# An antibody at the helical face of UPF0235 protein Y981_03745

A tyrosine near the end of a helix stood at the centre of this site on UPF0235 protein Y981_03745 from Leptospirillum, with the CDR-H3 loop of an antibody Fv gathered around it. Every structure and outcome described here was computed, and none was confirmed by experiment.

Target sequence: MSKPSEPFSSEGRVRIRVRPGKKKDVLLLSGEEFSADLSAPAREGAANDRLLRNLSYWLAWPVSNIRIEKGESSRLKTIAIRGMTGEEVRKRLLACVQDSSNKD

Starting antibody: VH: QVQLVQSGAEVKKPGSSVKVSCKASGGTLKNYAVSWVRQAPGQGLEYLGYIIMEVGTANYNEKFKGRVTITADKSTSTAYMELSSLRSEDTAVYYCARKDRRSPLSDPSFDVWGQGTMVTVSS VL: DVVMTQSPLSLPVTLGQPASISCRSSQSLLYSPGVSLLNWFQQRPGQSPRRLIYKASTRDSGVPDRFSGSGSGTDFTLKISRVEAEDVGVYYCMQSYDHLHTFGQGTKLEIK

Modelled complex:
């Protein structure tokens, strides 16, 4: 059920604040807001490419089904995920959030 | 140290099903996916699919789609792989392995493997 | 599917001599600058696979420094600087770039 065949049966969305130029690539949660620290340069193309790669990893989903729908030039982005409900997107991301007490 | 302990060897007839378990000992699988890999006698490693332990979502190699079902019980840190409509060519050792899901740039590979479960399919 | 191709498939080596195993990917495994998602595993006779190298060149804990990995993108190499008797087994590369991973065919290392 994680990837439907065509036509589209669902398309989930999530908002993520991107923070480029960091030492590590990590997914963070503050209140209800996801943020992604990226070690990529702040340049739009590099940060966007890295964000999509990291989302493919965190969501365990083909990168071809993940796109920036809004905010390509903004640090606050809306991401669309083909074939996954918004609830499922959120559940998968929550499982990957870096806990400050888990530093190893 | 975390160990992945698998269920014992199975002998099955063609057309039946087998279910193999993989349980974490000495730690949890909360932030992990568990993958299943098989190896036919004298052959290489073949990836079957994986399950995201916290969410319970499974993804499968297309070759096995429709015959393999991967499930999890996160309360016992146990993953299961069930293969149905068994054929003689499904005779193999079945391994589980874990992968950390938090840090794509720190450790994106199988750091711990189970001991393997021999499944023999014969008439 | 990402196809992984190893060479050689059979590698007889004299004790104390170096060994080299090649792995080629049908597409780039480059995740970020300096990071390719290519992994090496050793399988000794009768045992489960054991990870040797991840991210192309990062040696796993407890792996002797005679093992080294190199390469980026599509072409990767595992080297053993001085083969020991305990190194007998089959070596596999695996891509972890795609969420559905694939392995090379394996390279059987034997002592001459």
């Amino acid at each position: 059920m994680s990837k439907p065949s065509e036509p589209f049966s669902s398309e989930g969305r999530v908002r993520i604040r991107v923070r480029p130029g960091k030492k590590k690539d990590v997914l963070l949660l503050s209140g209800e807001e996801f943020s992604a620290d990226l070690s990529a340069p702040a340049r739009e193309g590099a940060a966007n490419d890295r964000l999509l790669r990291n989302l493919s990893y965190w969501l365990a989903w083909p990168v071809s089904n993940i796109r920036i729908e809004k905010g390509e030039s903004s640090r606050l982005k809306t991401i669309a995920i083909r074939g996954m409900t918004g609830e499922e997107v959120r559940k998968r991301l929550l499982a990957c959030v870096q806990d400050s007490s888990n530093k190893d | 140290q975390v160990q992945l302990v698998q269920s014992g060897a199975e002998v099955k007839k063609p057309g039946s099903s087998v279910k193999v378990s993989c349980k974490a000992s000495g730690g949890t699988l909360k932030n992990y996916a568990v993958s299943w890999v098989r190896q036919a006698p004298g052959q290489g490693l073949e990836y079957l699919g994986y399950i995201i332990m916290e969410v319970g979502t499974a993804n499968y190699n297309e070759k096995f789609k429709g015959r393999v079902t991967i499930t999890a019980d996160k309360s016992t840190s146990t993953a299961y792989m069930e293969l149905s409509s068994l054929r003689s060519e499904d005779t193999a050792v079945y391994y589980c392995a874990r992968k950390d899901r938090r840090s794509p740039l720190s450790d994106p590979s199988f750091d711990v493997w189970g001991q393997g479960t021999m499944v023999t399919v014969s008439s | 599917d990402v196809v992984m191709t190893q060479s050689p498939l059979s590698l007889p080596v004299t004790l104390g001599q170096p060994a080299s195993i090649s792995c080629r990917s049908s597409q780039s495994l480059l995740y970020s600058p300096g990071v390719s998602l290519l992994n090496w595993f050793q399988q000794r006779p009768g045992q489960s696979p054991r990870r040797l190298i991840y991210k192309a060149s990062t040696r796993d804990s407890g792996v002797p420094d005679r093992f080294s990995g190199s390469g980026s993108g599509t072409d990767f190499t595992l080297k053993i600087s001085r083969v020991e008797a305990e190194d007998v087994g089959v070596y596999y590369c695996m891509q972890s770039y795609d969420h559905l991973h694939t392995f090379g065919q394996g390279t059987k290392l034997e002592i001459k």

Residues are numbered sequentially along each chain, with antibody positions marked heavy or light. In the starting model, heavy K99, P104 and P108 lay against that tyrosine, target Y57, while the backbones of heavy D100 and R102 hydrogen-bonded to target Y57 and W58, respectively. Light Y31 met target R53 and N54 earlier in the same helix, and CDR-H2 rested on a second helix at target K91, R92 and A95. Each mutant was compared with the reference, the best design up to that point, which was initially the starting antibody.

## The heavy chain across the two helices

Binding to the target under heavy P104Y was predicted to be severely impaired. The proline had nestled against target Y57 and W58, and with tyrosine the antibody could not be placed with confidence. Proline is compact and restricts the backbone, so the mutation may have disturbed both the fit and the shape of CDR-H3.

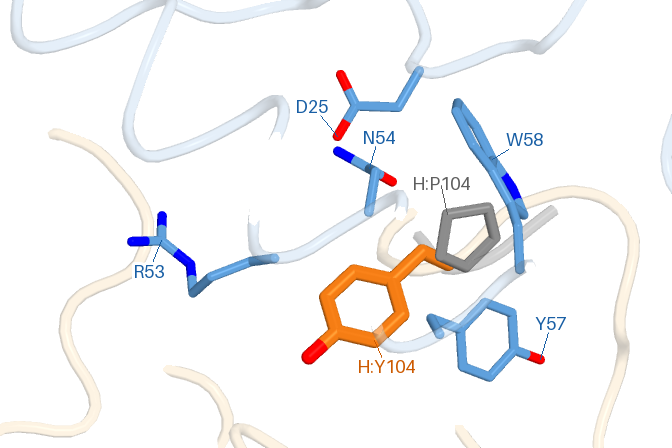
Heavy P104Y beside target D25, N54, Y57 and W58, with the old side chain in gray, the new one in orange and target residues in blue. Each close-up shows one of several predicted models, with close polar atoms joined by dashes; only those that persist from model to model count as bonds in the text.

Heavy V55Q was likely a major setback. The valine had leaned on target K91 and R92, whose charged tips sit on long hydrocarbon stems, and the mutant had no reliable pose. A longer, polar glutamine probably suited those stems less well than a small nonpolar group.

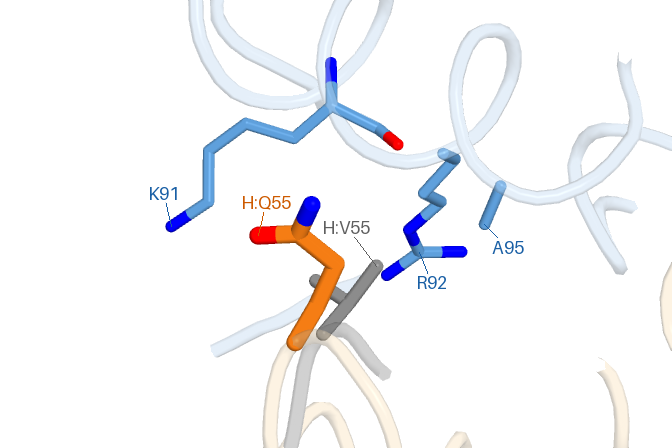
Heavy V55Q laid onto the earlier design's pose, near target K91, R92 and A95.

One would expect the heavy T57R mutant, compared with the reference, to bind the target more tightly. This CDR-H2 threonine had only grazed target E88 and R92. The arginine made no consistent contact, and heavy P108 lost its packing against target Y57, so the contacts did not explain the gain, although attraction to the acidic target E88 was a possibility. The mutant became the reference.

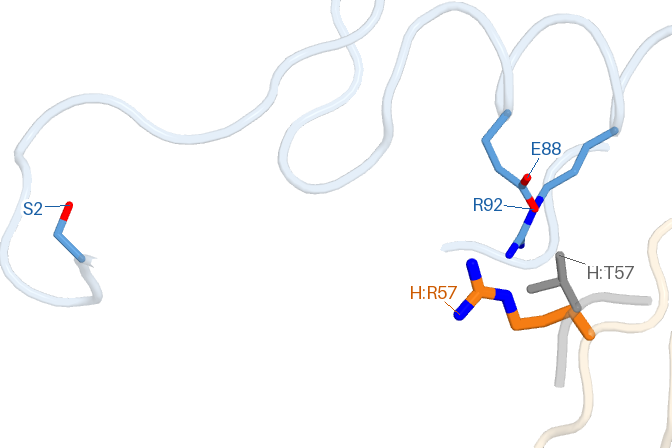
Heavy T57R with target S2, E88 and R92.

With heavy P104L, modelled binding was greatly weakened. In the new reference, the proline fitted among target D25, N54, Y57 and W58, whereas leucine left the complex without a dependable arrangement. Since leucine is also nonpolar, hydrophobicity alone seemed unable to replace the proline ring.

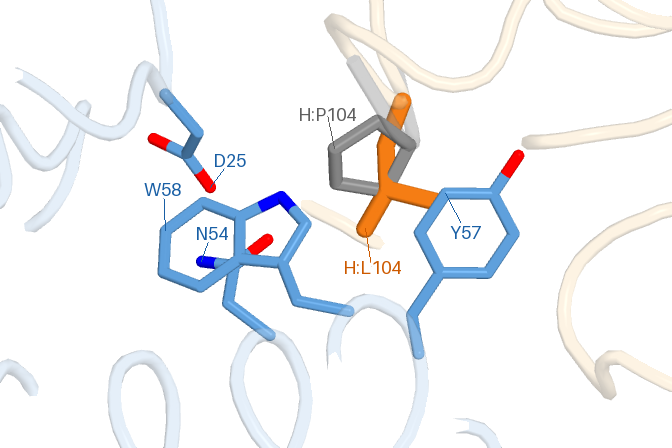
Heavy P104L among target D25, N54, Y57 and W58.

Heavy R101Y was likely a wash. The CDR-H3 arginine had hydrogen-bonded to the backbone of target Y57 and W58 and lain against Y57. Tyrosine instead bonded to the backbone of target A95 and touched C96. As the antibody shifted, heavy V55, R57 and R102 gained packing on target A95, R92 and Q98, respectively, while heavy N31 lost its bond to target A95 and heavy K99 left target Y57. Gains and losses apparently cancelled, and the mutation was not kept.

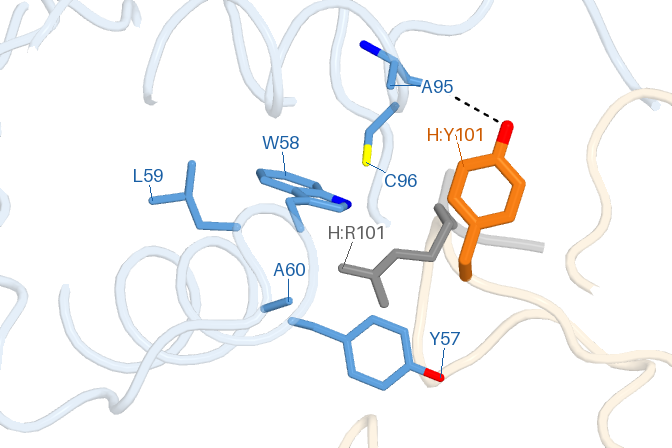
Heavy R101Y with target Y57, W58, A60, A95 and C96.

A mutant combining heavy R57I and light S32L was expected to bind more weakly than the reference. The isoleucine settled against target E88 and R92, where arginine had held no lasting contact, and the CDR-L1 leucine covered target R50, which serine had only brushed. However, the pose moved and heavy N31 lost its hydrogen bond to the backbone of target A95. Added packing did not ensure a better design, and neither mutation could be blamed alone.

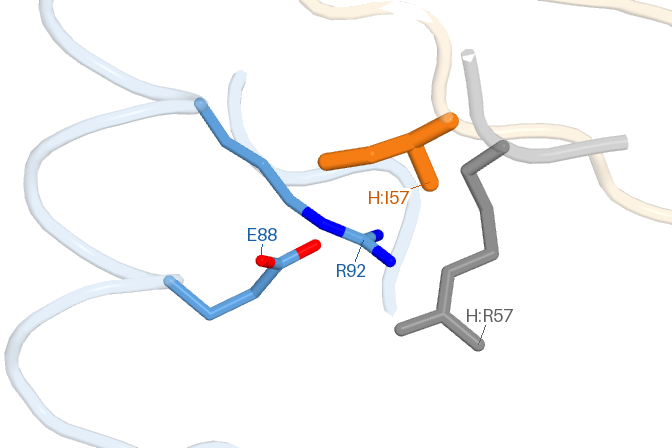
Heavy R57I next to target E88 and R92.

Predicted binding under heavy R101F was impaired. Phenylalanine touched target C96 but gave up the arginine's bonds to the backbone of target Y57 and W58. In the shifted pose, heavy R57, light Y97 and light H99 gained packing on target R92, R53 and A60, respectively, while heavy N31 and K99 lost the same contacts as with tyrosine. Tyrosine's hydroxyl may have offset the cost of fitting a ring here, which need not mean that every side chain at this position requires a hydrogen bond.

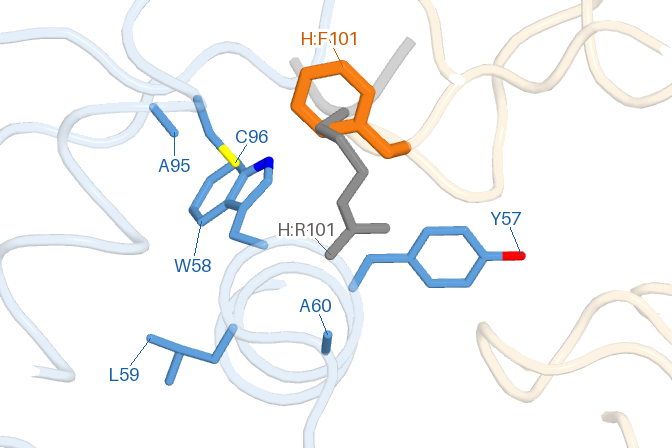
Heavy R101F with target Y57, W58, A60, A95 and C96.

## CDR-L1 beside target R50, R53 and N54

Light P33Y was likely a large step backward. The proline had no persistent contact with the target, yet its replacement left the antibody's placement uncertain. Contacts offered no explanation, but the proline may have shaped the loop that presented light Y31.

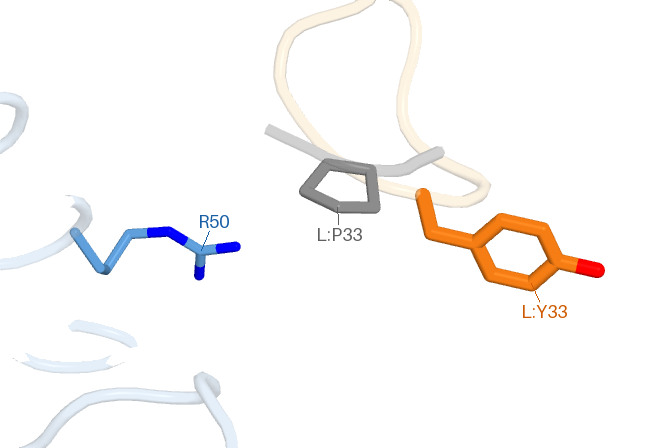
Light P33Y near target R50.

One would expect the light Y31H mutant to bind about as tightly as the reference. Like tyrosine, histidine lay against target R53 and hydrogen-bonded to N54, and it also packed against N54. Elsewhere, heavy Y50, heavy R57 and light S32 picked up contacts with target A60, R92 and R50, respectively. Either polar ring seemed able to do the job, and the reference kept its tyrosine.

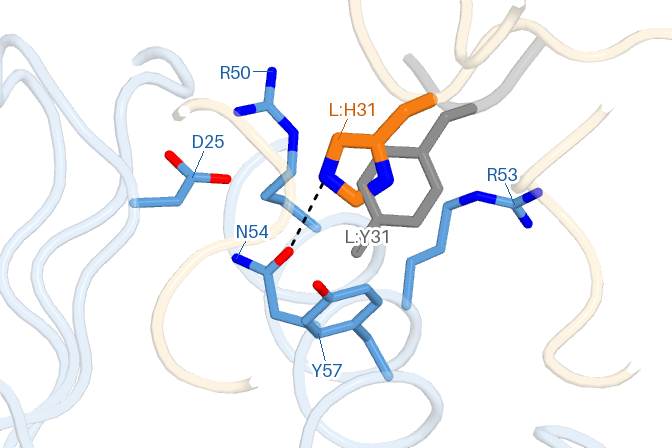
Light Y31H with target R50, R53, N54 and Y57.

## CDR-H3 and its neighbours around target Y57 and W58

Computed binding under heavy R102E was sharply reduced. The arginine had rested on target C96 while its backbone bonded to target W58, and the glutamate mutant yielded no trustworthy pose. Glutamate could in principle make the same backbone bond, so the shorter side chain or reversed charge was the more plausible cause.

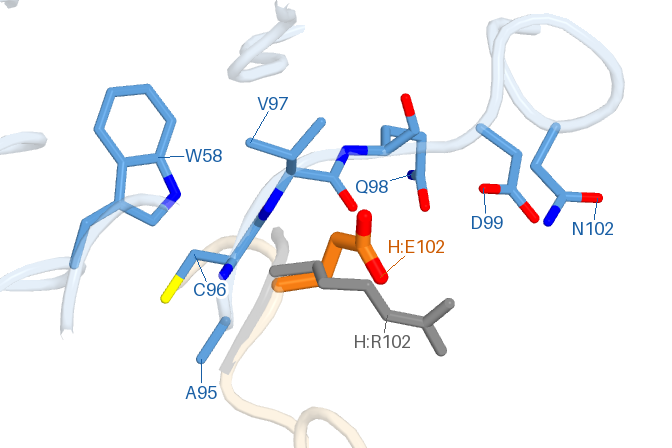
Heavy R102E overlaid on the earlier design's pose, with target W58, C96, Q98 and D99.

Heavy N31E together with heavy P104V was likely a serious setback. The CDR-H1 asparagine had bonded to the backbone of target A95, and the proline had sat among target D25, N54, Y57 and W58. No convincing complex emerged for the pair. The result agreed with the other replacements of this proline, although the glutamate may also have contributed.

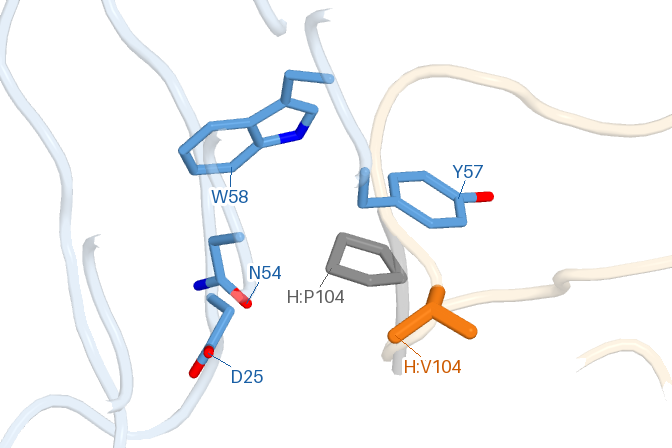
Heavy P104V placed on the earlier design's pose, among target D25, N54, Y57 and W58.

The heavy I52F mutant was expected to bind far more weakly than the reference. This CDR-H2 isoleucine only skimmed target A60 in the reference, yet phenylalanine left the pose unresolved. So faint a contact could hardly account for the loss, and the rigid ring may instead have crowded the interface or neighbouring loops.

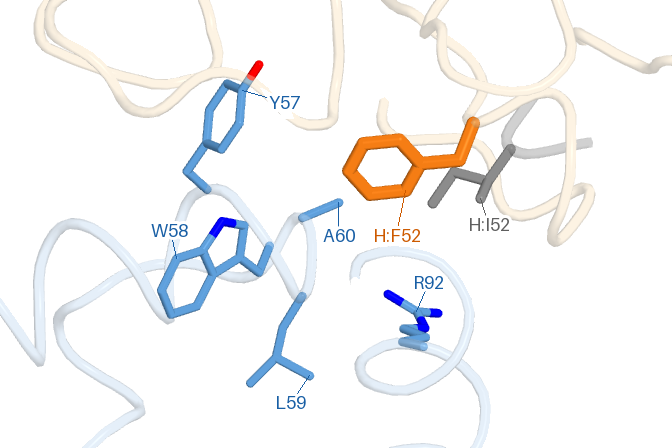
Heavy I52F with target Y57, W58, A60 and R92.

Binding under heavy V55W was predicted to be badly impaired. Valine had lain against target R92, while tryptophan gave no well-defined placement. With both a polar amide and a large aromatic faring poorly, this position appeared to have room only for something compact.

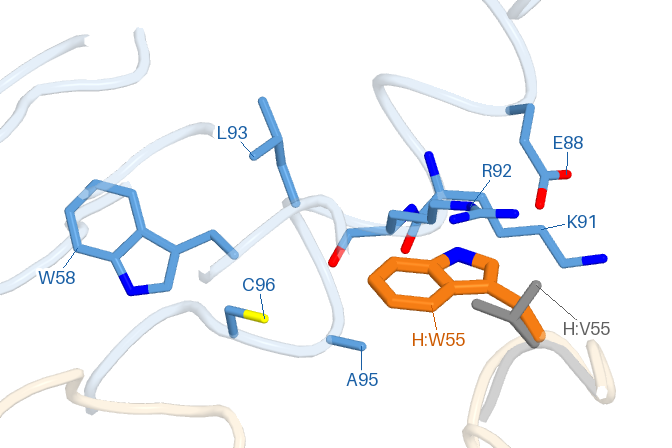
Heavy V55W laid onto the earlier design's pose, near target E88, K91, R92 and A95.

Heavy S103T combined with light Y31K was likely much worse. The CDR-H3 serine had made only glancing contact with target Y57, whereas the tyrosine had packed against target R53 and bonded to N54. The mutant could not be positioned reliably. Lysine may have been repelled by target R53, or the branched threonine may have strained CDR-H3, but the two effects were not separated.

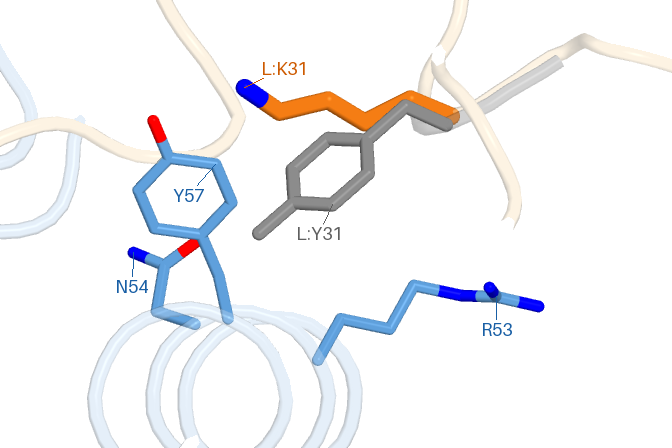
Light Y31K overlaid on the earlier design's pose, beside target R53, N54 and Y57.

One would expect the mutant carrying heavy R101M and light S32I to bind more tightly than the reference. Methionine gave up the arginine's hydrogen bonds to the target backbone and only brushed target Y57, W58, A60 and C96. Isoleucine turned the serine's faint contact with target R50 into packing, and a shift in pose brought heavy I52 against target R92. A flexible methionine may have let the antibody settle while isoleucine covered the stem of target R50, but neither was tested alone. Both mutations joined heavy T57R in the reference.

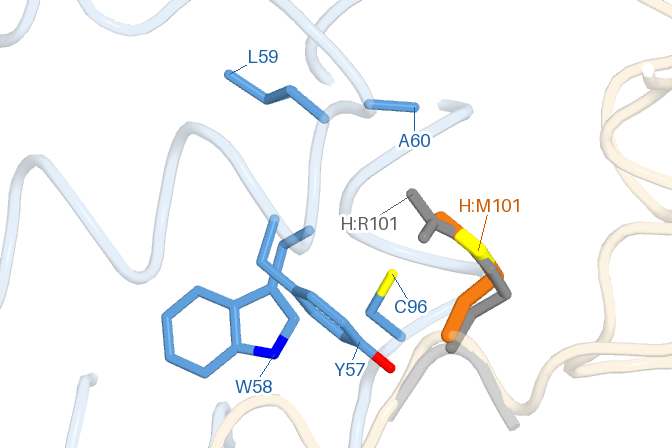
Heavy R101M with target Y57, W58, A60 and C96.

## CDR-L3 and the adjoining heavy-chain loops

Modelled binding under light D98N was improved. Neither aspartate nor asparagine held a stable contact with the target, but the adjacent light H99 gained a hydrogen bond to the backbone of target Y57, while heavy I52 lost its packing on target R92. Removing the negative charge may have helped indirectly by adjusting CDR-L3. The mutation was carried into the reference.

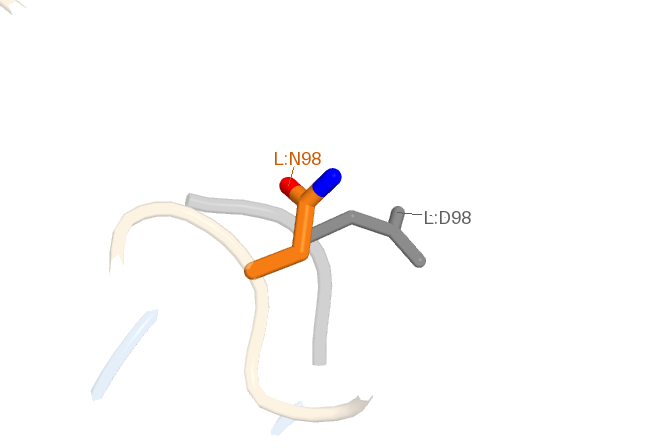
Light D98N, with no target residue close enough to be drawn.

Heavy V55K paired with heavy P104M was likely a severe setback. Valine had rested on target K91 and R92, and proline on target Y57 and W58, but the mutant had no credible pose. Lysine would bring a long, positive side chain toward a positive patch, and methionine would release the proline's backbone constraint. Either could have sufficed, given the single mutants at these positions.

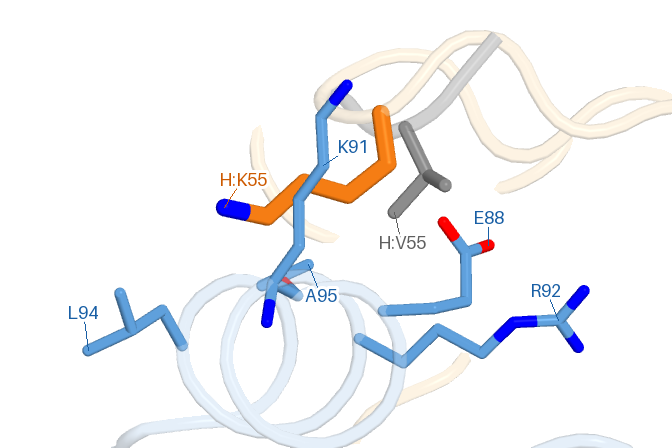
Heavy V55K placed on the earlier design's pose, near target E88, K91, R92 and A95.

The light H99L mutant was expected to bind more weakly than the reference. Histidine had touched target Y57 and A60 and bonded to the Y57 backbone, whereas leucine kept only the contact with target A60. A leucine side chain cannot form hydrogen bonds, and losing the hold on target Y57 probably explained the decline. Histidine was retained.

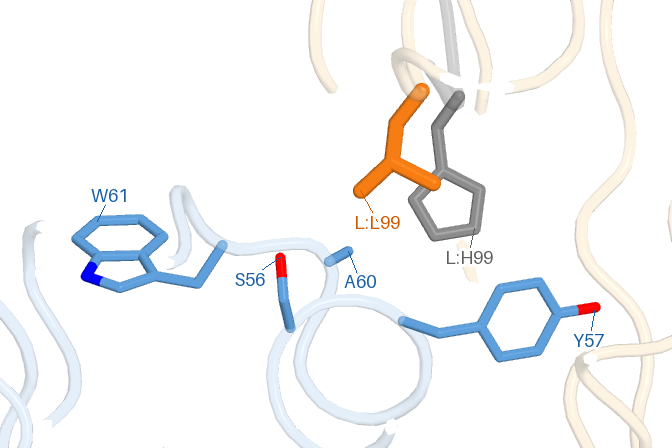
Light H99L with target S56, Y57, A60 and W61.

## The interface as a whole

The best design carried heavy T57R and R101M with light S32I and D98N. It was predicted to be far better than the starting antibody, and its interface was modelled with confidence.

Final antibody: VH: QVQLVQSGAEVKKPGSSVKVSCKASGGTLKNYAVSWVRQAPGQGLEYLGYIIMEVGRANYNEKFKGRVTITADKSTSTAYMELSSLRSEDTAVYYCARKDMRSPLSDPSFDVWGQGTMVTVSS VL: DVVMTQSPLSLPVTLGQPASISCRSSQSLLYIPGVSLLNWFQQRPGQSPRRLIYKASTRDSGVPDRFSGSGSGTDFTLKISRVEAEDVGVYYCMQSYNHLHTFGQGTKLEIK

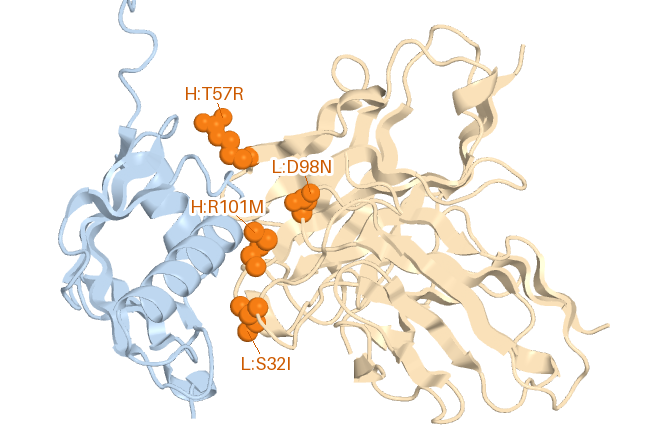
The whole final complex, with the target in pale blue, the antibody in pale orange and side chains that differ from the start as orange spheres.

The predictions favored a binder that kept its grip on target Y57 and W58 through the backbones of heavy D100 and R102 and the packing of heavy K99 and P104. They preferred proline at heavy 104 to every replacement tried, and a small nonpolar valine at heavy 55 against target K91 and R92. On the light chain, they favored polar rings, with tyrosine or histidine at position 31 for target R53 and N54, and histidine at position 99 for target Y57 and A60.

The predicted gains came mostly from around that core. Arginine was favored at heavy 57, where it formed a salt bridge with target E88 in the final model despite lying near the positive target R92. Neutral asparagine was preferred to aspartate at light 98, and methionine at heavy 101 was favored jointly with isoleucine at light 32, which lay against target R50. The predictions argued against larger side chains at heavy 52 and 55, phenylalanine at heavy 101, glutamate in place of heavy R102, and replacing the proline at heavy 104 or light 33.